# Antibody variants against a FabA/FabZ dehydratase

The target is the beta-hydroxyacyl-(acyl-carrier-protein) dehydratase FabA/FabZ from Desulfovibrionaceae: MDLRNHIENSATTLESRDGAYTRSFCFKPDFPGFDGHFPDNPILPGVVQVLLGELSSLIGLSAEYPNKKFTLESVTRCKFLRPVKPDETLCLKFTIKAKELKYITICSLTVNGETAASYQLIFSPKADL

The starting antibody Fv, numbered sequentially along each chain: VH: EVQLVQSGAEVKKPGSSVKVSCKASGGTFRRYVISWVRQAPGQGLEWMGAIYPRYGTTNYAQKFQGRVTITADESTSTAYMELSSLRSEDTAVYYCARGSLHDLAGGYWGQGTLVTVSS VL: NFMLTQPHSVSESPGKTVTISCTRSSGDLVLNSVQWYQQRPGSAPTTVIYEFIIRFSGVPDRFSGSIDSSSNSASLTISGLKTEDEADYYCQSFDFSTGYYVFGGGTKLTVL

The predicted pose of the binder on its target:
Amino acid sequence: MDLRNHIENSATTLESRDGAYTRSFCFKPDFPGFDGHFPDNPILPGVVQVLLGELSSLIGLSAEYPNKKFTLESVTRCKFLRPVKPDETLCLKFTIKAKELKYITICSLTVNGETAASYQLIFSPKADL
Amino acid sequence: EVQLVQSGAEVKKPGSSVKVSCKASGGTFRRYVISWVRQAPGQGLEWMGAIYPRYGTTNYAQKFQGRVTITADESTSTAYMELSSLRSEDTAVYYCARGSLHDLAGGYWGQGTLVTVSS
Amino acid sequence: NFMLTQPHSVSESPGKTVTISCTRSSGDLVLNSVQWYQQRPGSAPTTVIYEFIIRFSGVPDRFSGSIDSSSNSASLTISGLKTEDEADYYCQSFDFSTGYYVFGGGTKLTVL
């Protein structure tokens, strides 16, 4: 099951201000990402929280580098600091750093200002053609 | 309360098939991934595959691809695992477990079904 | 494909603390959640820890989970050991590339 379309339907438009990007998500109890995770205590899986950053980072990278395409290479410095529940507003913030052919997004997810997750995503440009 | 109740123990001959049932009570059956995990005597846990009834999708471990079939009947809230071409090394306790799309952290396991394969 | 490596056995006295490691052989462990299960002899496994650190409902707070990204490992720590903690403990993770669930080999905890 690929959650990408369900995630995009739950997201606000990516906004840019002063070199930082923001996007908000609110997942309702019916969101498939809660299925089985967990009965009577739904919690957004950590892998889905990272996917929020990947999808949003690709939008930001496409806006800054419209003639390049990117592939996620790795995730570093990943921490999960509190559970994320249905109906909570989840705020993603990230910045983009370009360094030595790598494109790094430094991401944080917050709920009411409290950090739920932080991680860095490392992207490589795809070959043209 | 959530419970997963499995069918009883079976004794099988090599080359035959076995079909184990797992009836779930409590909660919304289609909103869970049902996994099958086996454990040979004195050995660890081995994931065999899963079904996601909400979308009717299955995923099988490569070791069992072609020999395992997992199905679900939403009207009876029952999942089934069928393992064919049985060998003596398939002797194990077979568990169903309720989980999520990405893990088995649902916390609820069936009581286990002993399948003995002997000639 | 990757493996999850656990020590084969650990032992410690009642009241003491034990730590069981779970090391992922390849790929970033933090990209995939890690669960811990307890299995007493003759019983089905039960969930102790999920998402690396979160205790399952009803699990005493003397059970805790942790993660060490530098060694690509997760750990289960049991403090104030009781004789009822004697069991097999399994870590489990997800292989994002295949969609498969992977178990560690299990650790037999003996409480002396």

Every structure and outcome here is a model's prediction of the interface, and none was measured in a lab.

1. What does light Leu31→Lys + light Gly99→Tyr do? Leu31, in CDR-L1, only grazes target Val47 and Val75, and Gly99, in CDR-L3, has no steady partner. The mutant is a better predicted binder and becomes the best design so far. Lys31 forms a salt bridge with target Glu54 and lies against Leu72, Tyr99 brushes target Leu3, and light Asp28 gains a hydrogen bond to the target's Val75 backbone. The new charge pair is a plausible reason, but neither mutation is tested alone.

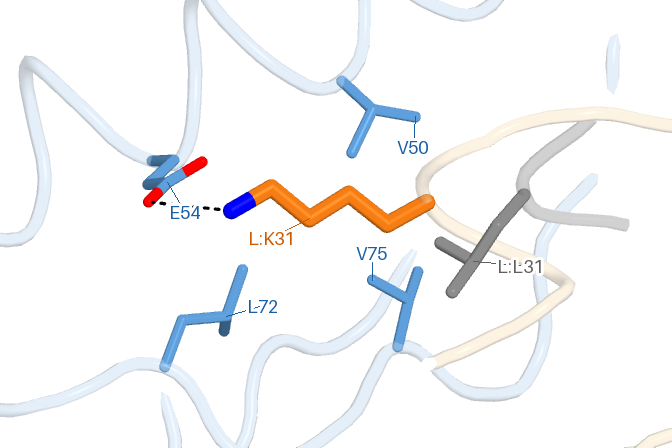
Light Leu31→Lys, with the old side chain gray, the new one orange, and target Val50, Glu54, Leu72 and Val75 blue. In every panel, a dashed line is a polar contact in that particular model; the discussion ignores those that don't recur across predictions.

2. How does heavy Leu101→Met + light Lys31→Trp fare? Leu101, in CDR-H3, rests against target Met1 and Leu3, while Lys31 meets target Glu54 and Leu72. Predicted affinity decreases sharply, and both mutations are dropped. The model cannot place the antibody reliably. Tryptophan cannot form the salt bridge, though the methionine may share the blame.

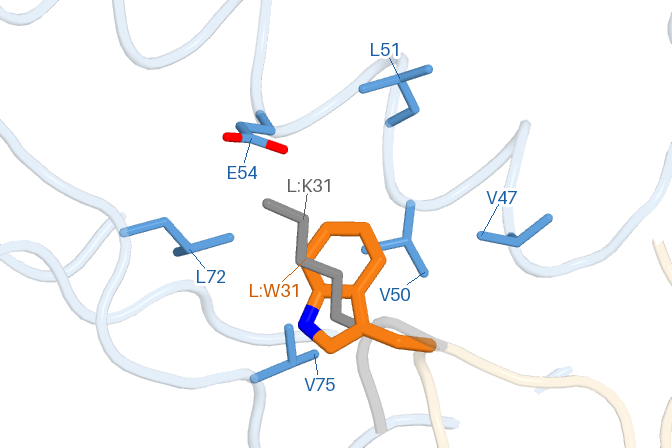
Light Lys31→Trp among target Val47, Val50, Leu51, Glu54, Leu72 and Val75.

3. What comes of light Ser33→Gly? This CDR-L1 serine is only just in contact with target Val47. The mutation is computed to be favorable and is kept. Glycine touches Val47 just as lightly, but light Val30 now packs against target Cys78, and light Lys31 against target Glu54, while contacts with target Phe38 and Pro39 fade elsewhere. Removing the side chain may let the loop settle closer.

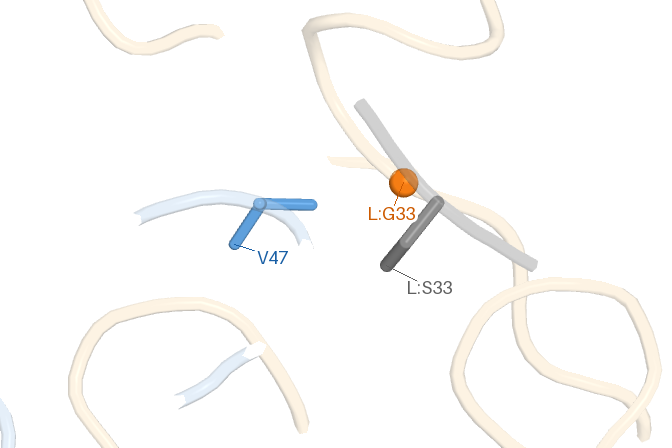
Light Ser33→Gly beside target Val47.

4. What happens with heavy Ser100→Gln? Ser100, in CDR-H3, sits against target Gly36. The mutant is a far poorer predicted binder and is set aside. No dependable binding geometry emerges, perhaps because glutamine is too long for a spot so near the target's backbone.

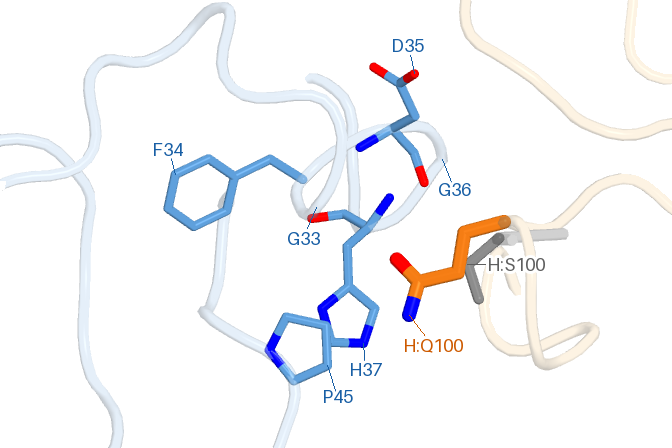
Heavy Ser100→Gln with target Gly33 through His37 and Pro45.

5. How does heavy Tyr55→Arg compare with the best design so far? The tyrosine, in CDR-H2, leans on target Met1 and Pro32. The mutation is computed to be strongly unfavorable, so tyrosine stays. Arginine still reaches Met1 but loses Pro32, which suggests that an aromatic ring suits the nonpolar proline better than a flexible, charged chain does.

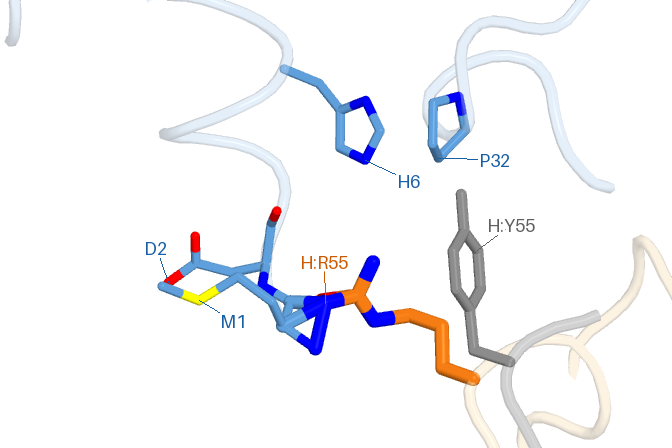
Heavy Tyr55→Arg near target Met1, Asp2, His6 and Pro32.

6. What is the effect of heavy Arg31→Gln + heavy Tyr55→Ile? Arg31, in CDR-H1, forms a salt bridge with target Asp35 and hydrogen-bonds to the backbone of Pro29 and Gly36, while Tyr55 covers target Met1 and Pro32. Predicted affinity decreases greatly, and the pair is discarded. The modelled complex is too uncertain for its contacts to be read. Losing the charge, the ring or both could be responsible.

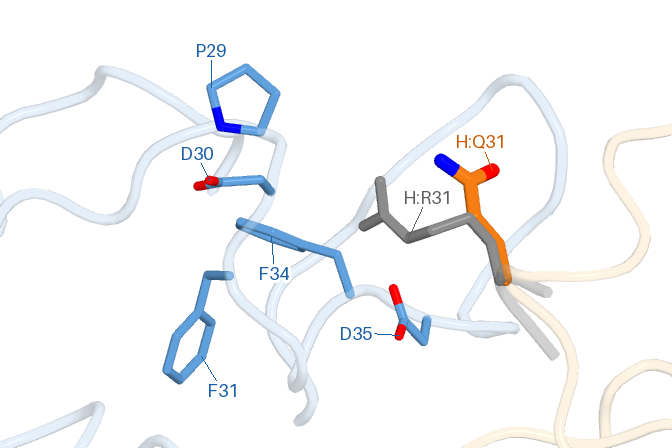
Heavy Arg31→Gln, laid onto the earlier design's pose, with target Pro29, Asp30, Phe31, Phe34 and Asp35.

7. What does heavy Tyr52→Arg change? Tyr52, in CDR-H2, lies against target Met1 and Asp35 and hydrogen-bonds to the latter. This mutant is a poorer predicted binder and is not kept. Arginine holds on to Met1 but makes no salt bridge with Asp35, and heavy Arg31 loses its packing against that aspartate too. The fit of the ring and its hydroxyl seems to matter more than extra positive charge.

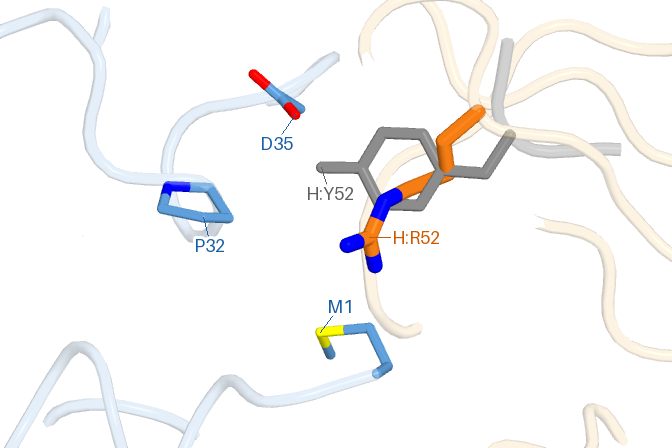
Heavy Tyr52→Arg with target Met1, Pro32 and Asp35.

8. Where does heavy Gly99→Asp + heavy Asp103→Tyr lead? Both sit in CDR-H3, where Gly99 skims target Asp35 and Gly36, and Asp103 skims target His37. The pair is computed to be very unfavorable and is left behind. Asp99 only brushes Gly36, and Tyr103 finds no lasting partner. Their loop neighbors gain contacts, but heavy Tyr55 loses target Pro32 and light Asp28 loses its bond to target Val75. An acid near Asp35 may be repelled, although the two mutations cannot be separated.

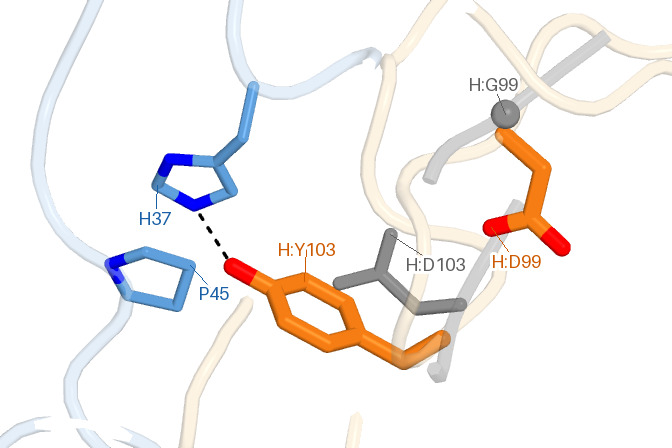
Heavy Gly99→Asp + heavy Asp103→Tyr with target His37 and Pro45.

9. What about heavy Arg31→Asp + heavy Gly99→His? Arg31 pairs with target Asp35, and Gly99 lightly touches target Asp35 and Gly36. The result is a much poorer predicted binder, so the best design so far stands. The model settles on no clear arrangement. Like charges at Asp35 and crowding by histidine are both possible causes.

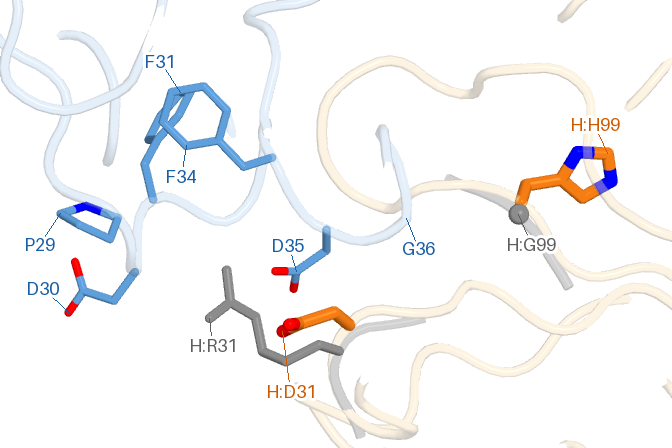
Heavy Arg31→Asp + heavy Gly99→His, laid onto the earlier design's pose, with target Pro29 through Phe31 and Phe34 through Gly36.

10. How does light Val30→Thr turn out? Val30, in CDR-L1, nestles against target Val75 and Cys78. Predicted affinity decreases steeply, and valine remains. Threonine keeps Val75 and hydrogen-bonds to its backbone, but it loses Cys78, and light Asp28 gives up its own bond to Val75. Since the two side chains are similar in shape, the added polarity is the likely cause.

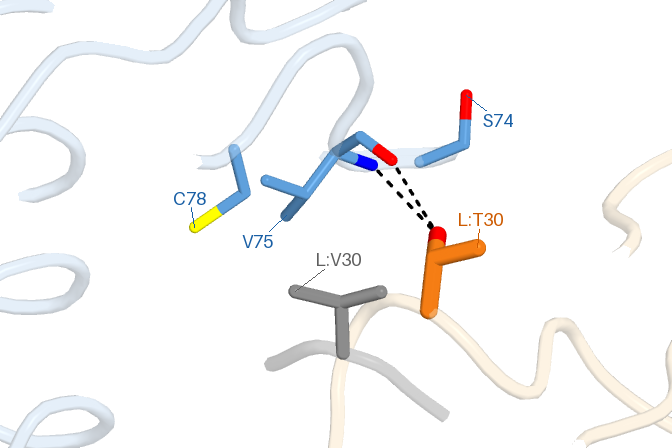
Light Val30→Thr beside target Ser74, Val75 and Cys78.

11. What follows from light Ile54→Asn? Ile54, in CDR-L2, has no consistent contact with the target. Predicted affinity increases, and the mutation joins the best design so far. Asparagine makes no steady contact either, so the contacts do not explain the gain.

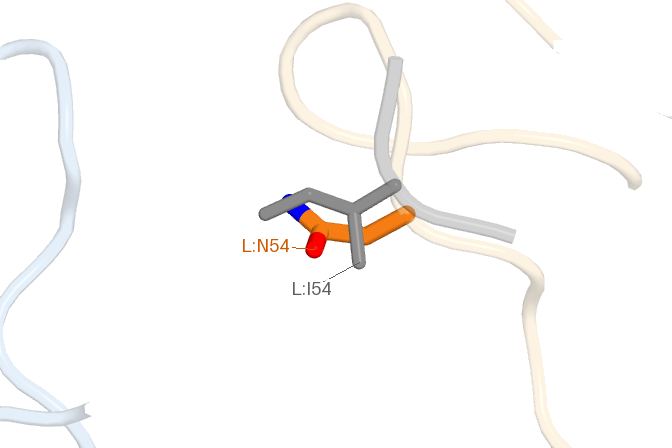
Light Ile54→Asn, with no target residue close enough to be drawn.

12. How does heavy Arg31→Val fare? The arginine side chain engages target Asp35 and the Pro29 backbone, and its main chain bonds to target Gly36. The mutation is computed to be highly unfavorable and is dropped. Only the main-chain bond survives, and heavy Tyr52 also loses its hold on target Pro32 and Asp35. Arginine appears both to grip this loop and to support the contacts around it.

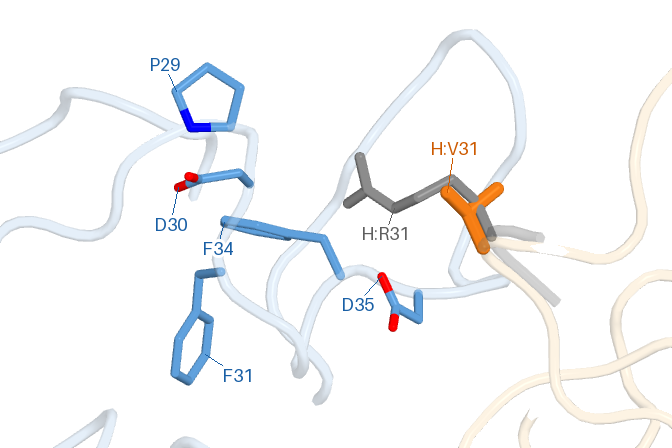
Heavy Arg31→Val with target Pro29, Asp30, Phe31, Phe34 and Asp35.

13. What does heavy Arg98→Tyr do? Arg98, at the base of CDR-H3, makes only glancing contact with target Pro39. The mutant is a far poorer predicted binder, and arginine stays. Tyrosine has no steady target partner, and light Glu51 and Ser69 lose hydrogen bonds to the backbone of target Val47 and Val75, although heavy Arg31 and Ser100 gain contacts. The effect may be indirect, through loop shape or the way the two chains sit together.

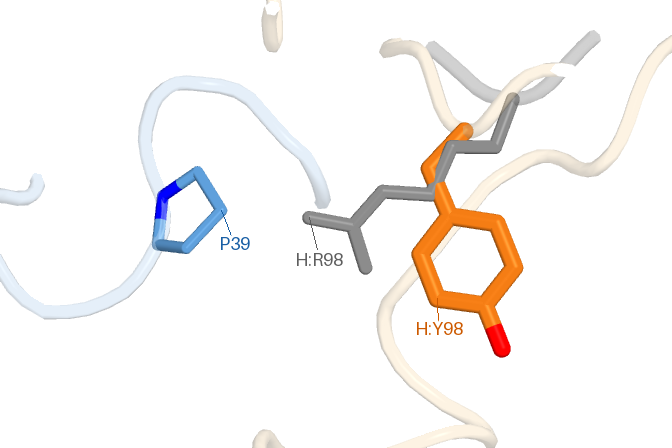
Heavy Arg98→Tyr near target Pro39.

14. What happens with heavy Ser100→Gly? The serine rests on target Gly36. Predicted affinity is about the same, and serine is retained. Glycine only grazes target Asp35 and Gly36, while heavy Arg31 gains contact with target Asp30 and heavy Tyr52 loses its bond to the target's Pro32 backbone. Taken with the glutamine mutant, this suggests that small size matters more here than the hydroxyl.

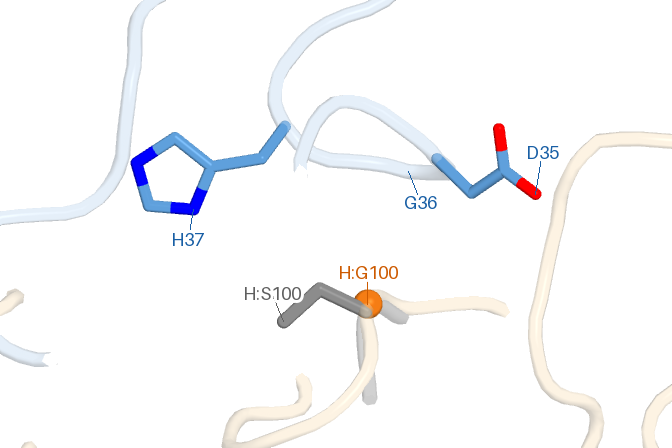
Heavy Ser100→Gly with target Asp35, Gly36 and His37.

The best design overall is mutant 11, a far better predicted binder than the start. It carries Leu31→Lys + Ser33→Gly + Ile54→Asn + Gly99→Tyr, all in the light chain.

Its sequence: VH: EVQLVQSGAEVKKPGSSVKVSCKASGGTFRRYVISWVRQAPGQGLEWMGAIYPRYGTTNYAQKFQGRVTITADESTSTAYMELSSLRSEDTAVYYCARGSLHDLAGGYWGQGTLVTVSS VL: NFMLTQPHSVSESPGKTVTISCTRSSGDLVKNGVQWYQQRPGSAPTTVIYEFINRFSGVPDRFSGSIDSSSNSASLTISGLKTEDEADYYCQSFDFSTYYYVFGGGTKLTVL

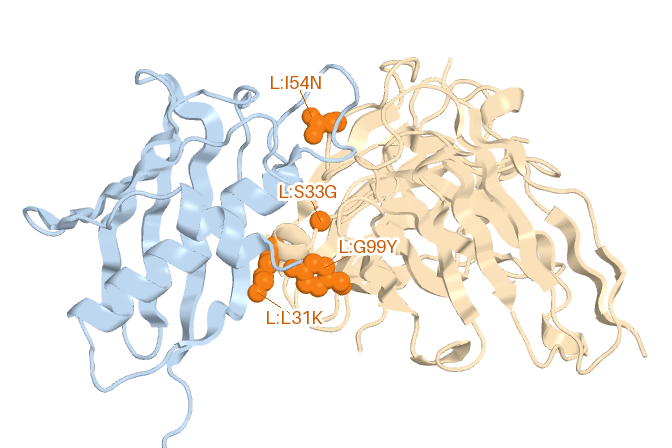
The whole final complex, with the target pale blue, the antibody pale orange, and side chains that differ from the start as orange spheres.

On the heavy chain, the predictions favor a close fit to the target loop around Asp35. That means arginine at 31 for the salt bridge and the bond to the target's backbone, tyrosines at 52 and 55 around target Met1, Pro32 and Asp35, and a small residue at 100 against target Gly36. Arginine is also favored at heavy 98, despite its faint contact.

On the light chain, they favor nonpolar valine at 30 against target Val75 and Cys78, glycine at 33 and, for no evident reason, asparagine at 54. Lysine at 31, facing target Glu54, also looks useful, though that position only ever changes alongside another.

The changes to avoid are removing heavy Arg31, swapping either of those CDR-H2 tyrosines for arginine, making light 30 polar, and adding bulk at heavy 100 or, less certainly, heavy 99.